Interviewer: A loop methionine sits amid several binder side chains at this site on the protein export chaperone SecB from Paenibacillus. The binder is a nanobody, numbered sequentially along its chain.

The target sequence: MNYDEVANEVFFKDGSLRDIYILDTDIQIWAIIFEYLESNEINYRVTIDGLITKIRDIAELLRIKREASIGVTIEYNEIDICGYLYEGSVIEFDISPIQIDSEKKIDVLMNLLKDLSRKLNKTIIITPEMTMEEVLVRVEP

The starting nanobody: QLQLVESGGGLVQAGGSMRLSCAASRNVKANKVGWHRQAPGKQRELVAKILGGMSRTADSVKGRFTISRDNTKNTVYLQMNSLKVEDTAVYYCAAFDNGRFGFYWGQGTQVTVSS

Predicted starting complex, target first:
Amino acid sequence: MNYDEVANEVFFKDGSLRDIYILDTDIQIWAIIFEYLESNEINYRVTIDGLITKIRDIAELLRIKREASIGVTIEYNEIDICGYLYEGSVIEFDISPIQIDSEKKIDVLMNLLKDLSRKLNKTIIITPEMTMEEVLVRVEP
Amino acid sequence: QLQLVESGGGLVQAGGSMRLSCAASRNVKANKVGWHRQAPGKQRELVAKILGGMSRTADSVKGRFTISRDNTKNTVYLQMNSLKVEDTAVYYCAAFDNGRFGFYWGQGTQVTVSS
Repeated sequence: MNYDEVANEVFFKDGSLRDIYILDTDIQIWAIIFEYLESNEINYRVTIDGLITKIRDIAELLRIKREASIGVTIEYNEIDICGYLYEGSVIEFDISPIQIDSEKKIDVLMNLLKDLSRKLNKTIIITPEMTMEEVLVRVEP
Repeated sequence: QLQLVESGGGLVQAGGSMRLSCAASRNVKANKVGWHRQAPGKQRELVAKILGGMSRTADSVKGRFTISRDNTKNTVYLQMNSLKVEDTAVYYCAAFDNGRFGFYWGQGTQVTVSS
């Protein structure tokens, strides 16, 4: 699939986001993701209700507030990959197609997802925003 | 199993306001909950979503619609202000069940905006 096809079919610009799910996970996988980001010198920040924190221990983050919103924003090659740290069986991010504006941007994003899929030994999918039944991309380990 | 029931739709004049309610059968504070709409002859589109204390609205309704949640009532709201005829649609509540890899959908509530 060439750039124009991927841009039109996966990263179409309709004002919505794209969701990225890492399947068959649990919240403790976030610790492995933090180690991966740090080992590769990828900038990221963690927020609790929008306020930046230095806390990285998963148990400690979950003890702060039961209703707190814990966000993880990864800044990778001018792409903001926004993650949400909560209990469940998937790890979830979203991205804005507006930032995926070149073949290089597609390549760096897809390579990151491939590396994560292999590191975690987990399937990663990209879907339209809040439309999990429509899988636009599937990345297998 | 999660059940979602929308209410609050109906007929409203352009420029008016309306609040939709999405009552959940259990607590959804850790779930991503969204409002979608489908106008006649159009594809269903996300209007707003909320996860924890973070929310986002679609560009087409930014500044006019607000999503909020009352965890004590297991209810998510969509406040719609400055309504336009093009906001006429069936509005659906959806929740992502992160434990079961699926979305739960309500039956929908009709909103009709007359000029």

What surrounds that methionine?

Designer: The target's Met130 lies against the binder's Lys32, His36, Leu46, Lys49 and Phe103. All structures and outcomes here come from computed predictions, with nothing measured. Each variant is compared with the reference, the best design so far.

Interviewer: What does K49H do in CDR2?

Designer: Lys49 forms salt bridges with the target's Asp94 and Glu129, besides touching Met130. With histidine, predicted affinity decreases, and the start remains the reference. No reliable bound arrangement emerges, but a shorter, mostly neutral side chain probably cannot satisfy those acids.

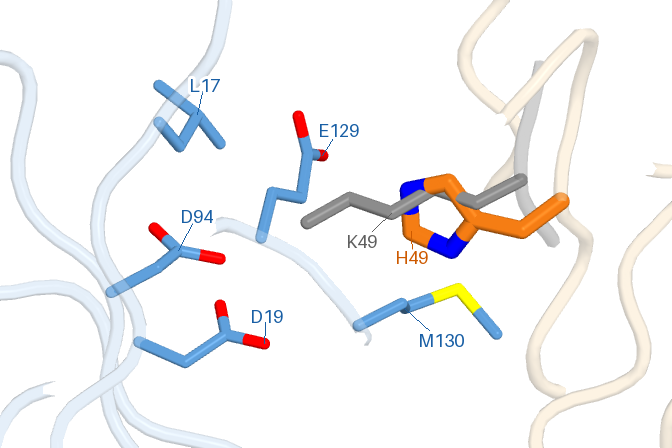
K49H near target Asp94, Glu129 and Met130, with the old side chain gray, the new one orange and target residues blue. In every panel, a dashed line is a polar contact in that particular model; the text goes by what most predictions agree on, which may be fewer bonds.

Interviewer: And N98F/F103L in CDR3?

Designer: Asn98 touches the target's Tyr86 and hydrogen-bonds to Ser89, while Phe103 rests on Met130, Thr131 and Met132. This variant is expected to be a stronger binder and becomes the reference. Phe98 keeps the old contacts and adds the target's Val90 and Glu92, while Leu103 gives up Thr131. The ring may bury more surface, though neither substitution is tested alone.

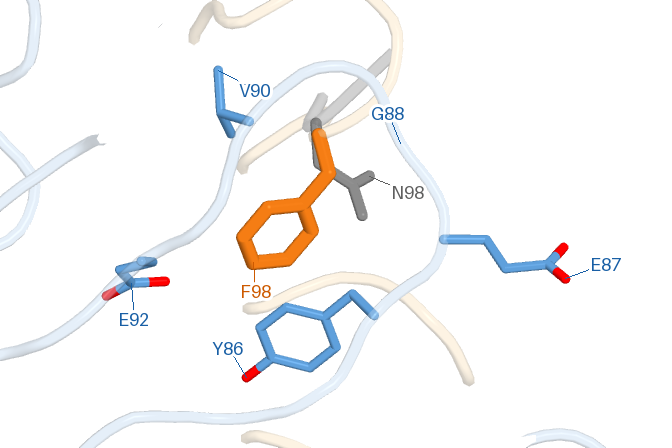
N98F beside target Tyr86, Val90 and Glu92.

Interviewer: What about G34K/F98R?

Designer: Gly34 in CDR1 grazes the target's Met130, and Phe98 lies against Tyr86, Val90 and Glu92. Predicted affinity decreases sharply, with no dependable model of the complex, so both are dropped. Lysine may be crowded, or arginine may suit the ring's site poorly.

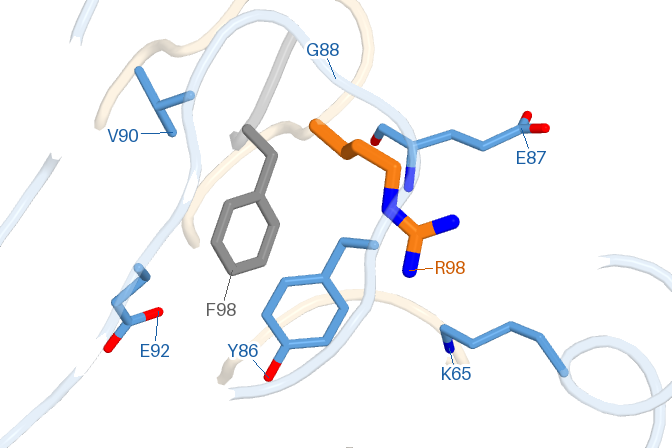
F98R laid onto the reference pose, near target Lys65, Tyr86 and Glu92.

Interviewer: How does L51F/L103G fare?

Designer: Leu51 in CDR2 meets the target's Tyr84 and Tyr86, and Leu103 meets Met130 and Met132. A much weaker binder is expected, and the reference stands. Its placement is uncertain, but extra bulk by the tyrosines or lost cover over the methionines could be responsible.

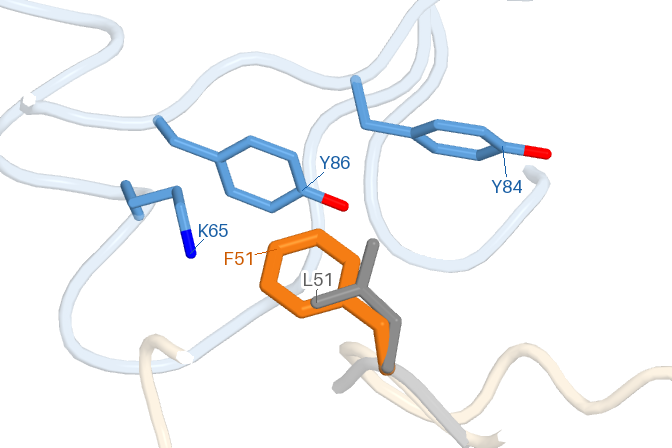
L51F superimposed on the reference pose, beside target Tyr84 and Tyr86.

Interviewer: What happens with L103W?

Designer: It replaces the leucine on the target's Met130 and Met132. Predicted affinity decreases greatly, so leucine stays. There is no trustworthy structure to inspect, though tryptophan may be too large for this spot.

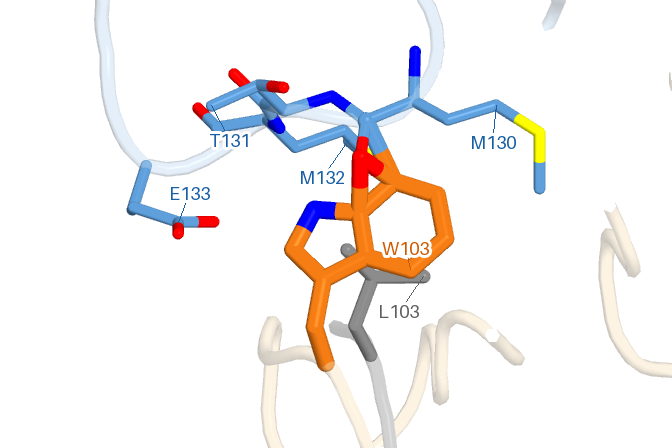
L103W by the target loop from Met130 to Glu133.

Interviewer: And R56N/F98L?

Designer: Arg56 in CDR2 pairs with the target's Glu129, leans on Leu17 and hydrogen-bonds to the Gly15 backbone. Phe98 covers the patch around the target's Tyr86. The variant is expected to be a far weaker binder and is set aside. Its binding geometry is unresolved, and losing the charge, the ring or both could matter.

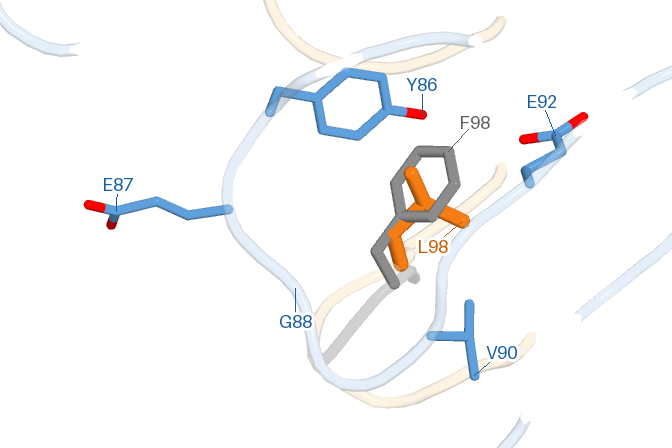
F98L near target Tyr86, Val90 and Glu92.

Interviewer: What does G34P do?

Designer: Gly34 only brushes the target's Met130. With proline, predicted affinity decreases steeply, and glycine is kept. No convincing complex is modelled. Proline, like lysine earlier, may need room that glycine leaves free, or it may distort the backbone.

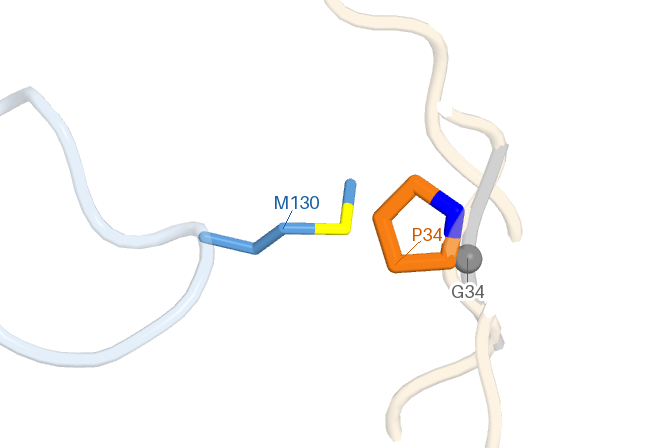
G34P laid onto the reference pose, next to target Met130.

Interviewer: How about R56Y?

Designer: This exchanges the arginine that reaches the target's Gly15, Leu17 and Glu129. The result is expected to be a much weaker binder, leaving the reference unchanged. The new contacts are uncertain, but tyrosine cannot form the salt bridge, which is a likely cost.

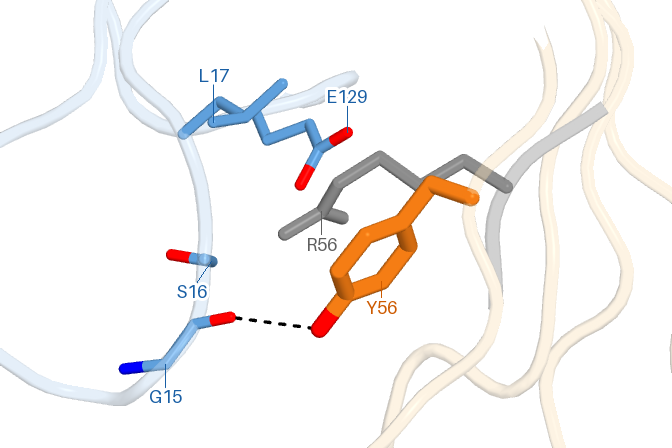
R56Y among target Gly15, Leu17 and Glu129.

Interviewer: What comes of G53Q/F101S?

Designer: Gly53 in CDR2 makes a backbone hydrogen bond to the target's Ser69. Phe101 in CDR3 nestles among the target's Tyr21, Leu23, Val90, Ile125 and Met132. Predicted affinity decreases, and neither substitution is kept. Gln53 just grazes the target's Asp49 and Ser69, while Ser101 hydrogen-bonds to Ser89. That bond probably cannot repay an emptied hydrophobic patch, although the glutamine may contribute too.

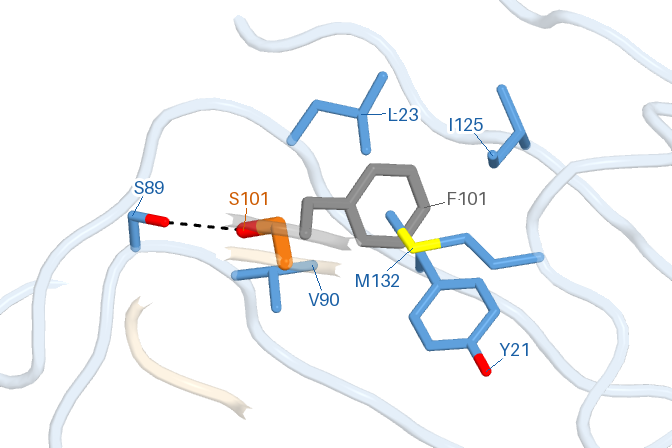
F101S with target Tyr21, Leu23, Ser89, Val90, Ile125 and Met132.

Interviewer: And A30D in CDR1?

Designer: Ala30 has no consistent contact with the target. Predicted affinity increases greatly, making this the reference. Asp30 forms a salt bridge with the target's Lys65 and touches Tyr86, while Phe98 loses its contact with Glu92. The gain plausibly comes from giving an idle position a complementary charge.

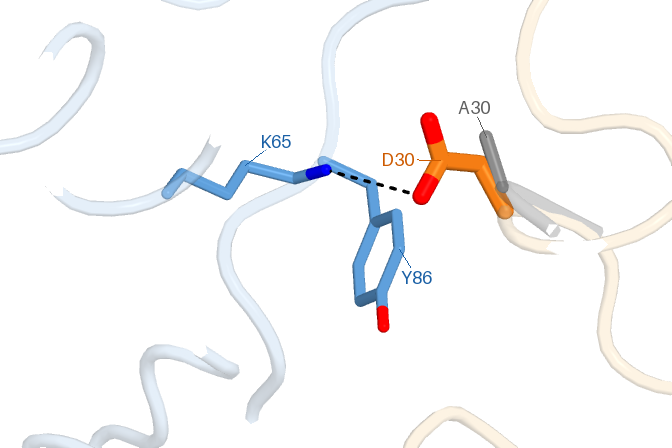
A30D beside target Lys65 and Tyr86.

Interviewer: From there, what does R56Y/L103F do?

Designer: Arg56 engages the target's Leu17 and Glu129, and Leu103 its Met130 and Met132. This is expected to be a far weaker binder, so it is discarded. Tyr56 finds no lasting partner, Phe103 adds the target's Thr131, and the binder's Phe96 loses Met132. Given the earlier R56Y result, the missing salt bridge is the likelier cause.

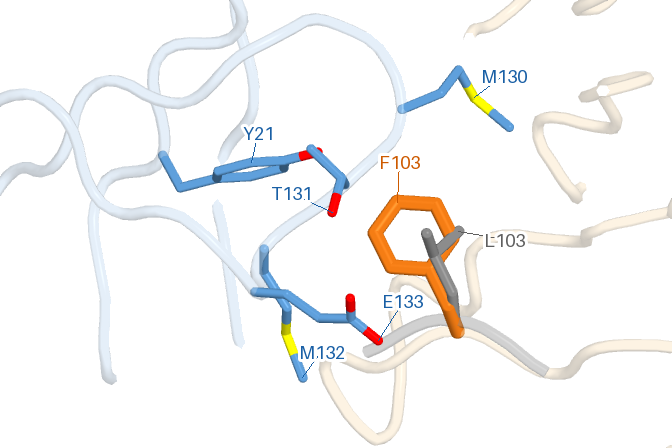
L103F near target Met130, Thr131 and Met132.

Interviewer: What about F98L/L103F?

Designer: Phe98 now rests on the target's Tyr86 and shares a backbone hydrogen bond with Ser89, while Leu103 lies on the methionines. Predicted affinity decreases sharply, and the reference holds. Both new residues keep those partners, though the binder's Asp30 slips off Tyr86. Leucine may support that region less well than a flat ring, but the contacts hardly explain so large a drop.

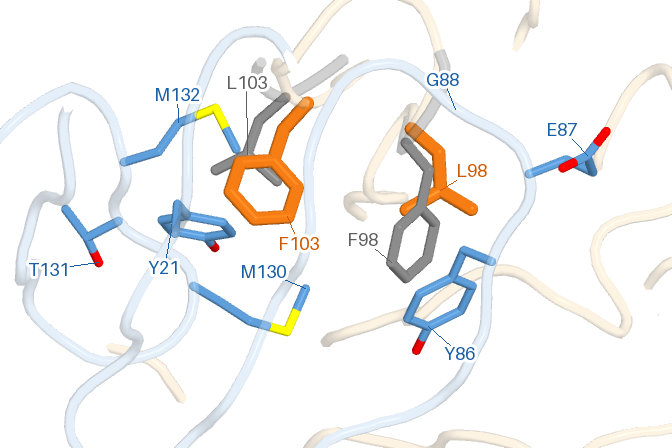
F98L/L103F with target Tyr86, Met130, Thr131 and Met132.

Interviewer: And R56Y alone, with Asp30 present?

Designer: Arg56 again starts against the target's Leu17, paired with Glu129. A much weaker binder is expected, so arginine stays. Tyr56 touches Leu17 but has no salt bridge, suggesting that packing cannot stand in for the charge.

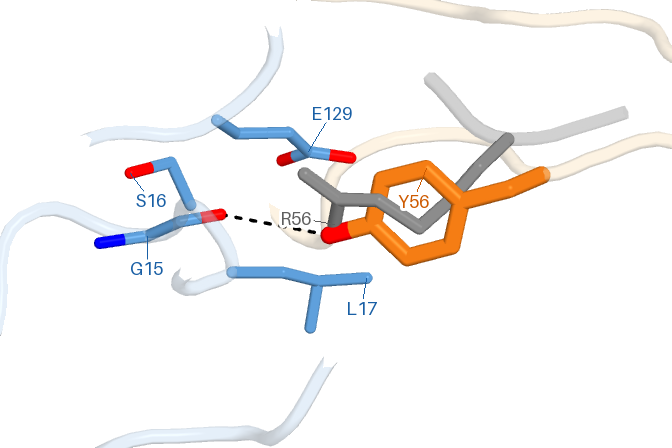
R56Y beside target Leu17 and Glu129.

Interviewer: How does G53D/L103F fare?

Designer: Gly53 lightly contacts the target's Ser69, and Leu103 sits on Met130 and Met132. Predicted affinity increases, and this becomes the reference. Phe103 adds the target's Thr131, and the binder's framework Arg44 gains a salt bridge with Glu133, while its Phe96 loses Met132. Asp53 lies near the target's Asp49, which should be repulsive. Gains along the methionine loop may outweigh that, but neither substitution can take sole credit.

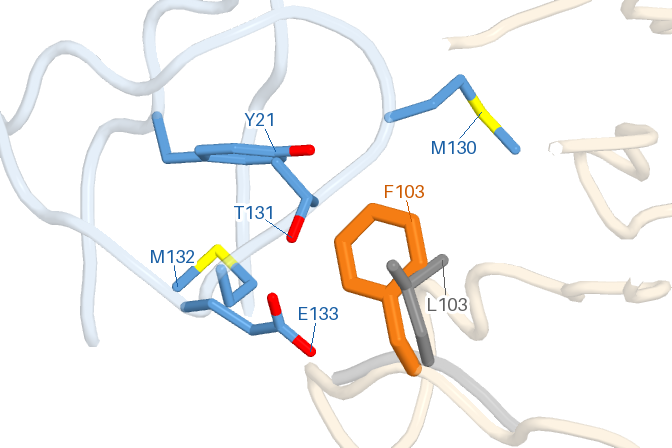
L103F alongside target Met130, Thr131, Met132 and Glu133.

Interviewer: What happens with K29P/F98L?

Designer: Lys29 in CDR1 skims the target's Arg66, and Phe98 contacts Tyr86 and Ser89. Predicted affinity decreases greatly, so neither is carried forward. Pro29 has no stable contact, and Leu98 keeps both partners. The binder's Met54, Phe96 and Phe103 even gain contact with the target's Ser69, Met132 and Glu133, respectively. The contacts therefore leave the drop unexplained; a constrained loop or the missing ring could be involved.

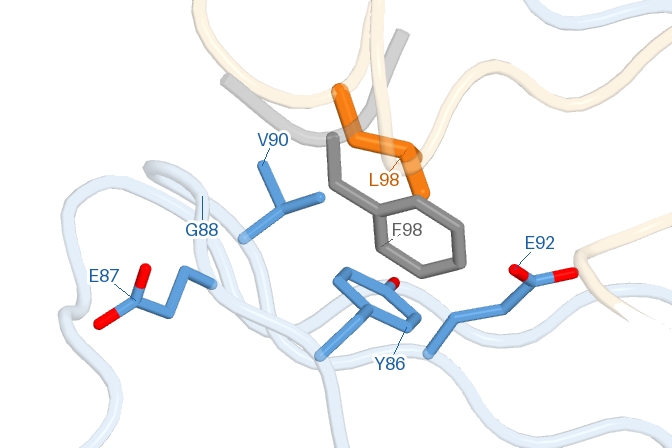
F98L next to target Tyr86, Val90 and Glu92.

Interviewer: Which design ranks highest overall?

Designer: The one carrying A30D/G53D/N98F relative to the start, with position 103 back at phenylalanine. It is expected to be a much stronger binder than the starting nanobody.

Its sequence: QLQLVESGGGLVQAGGSMRLSCAASRNVKDNKVGWHRQAPGKQRELVAKILGDMSRTADSVKGRFTISRDNTKNTVYLQMNSLKVEDTAVYYCAAFDFGRFGFYWGQGTQVTVSS

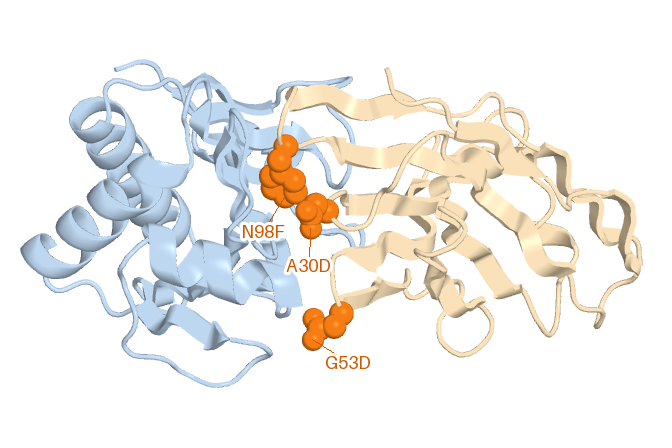
The final complex, with the target pale blue, the binder pale orange and side chains that differ from the start as orange spheres.

Interviewer: What does this target want from a binder?

Designer: The predictions favor complementary charges around a hydrophobic center. The binder's Lys32, Lys49 and Arg56 meet the acidic group of target Glu92, Asp94 and Glu129, and Arg44 reaches Glu133. An aspartate at binder position 30, facing the target's Lys65, is the clearest isolated gain.

They also favor phenylalanines in CDR3: Phe98 on the target's Tyr86, and Phe96 and Phe101 on the patch around Tyr21 and Val90. The binder's Leu51 and Met54 cover Tyr84, while its His36 and Leu46 flank Met130. Binder position 103 accommodates leucine or phenylalanine against the methionines.

On the binder, the predictions argue against removing the positive charge at 49 or 56, placing proline at 34, or enlarging 103 to tryptophan. Leucine or arginine at 98, serine at 101 and glycine at 103 also look unfavorable, though that evidence comes only from paired substitutions.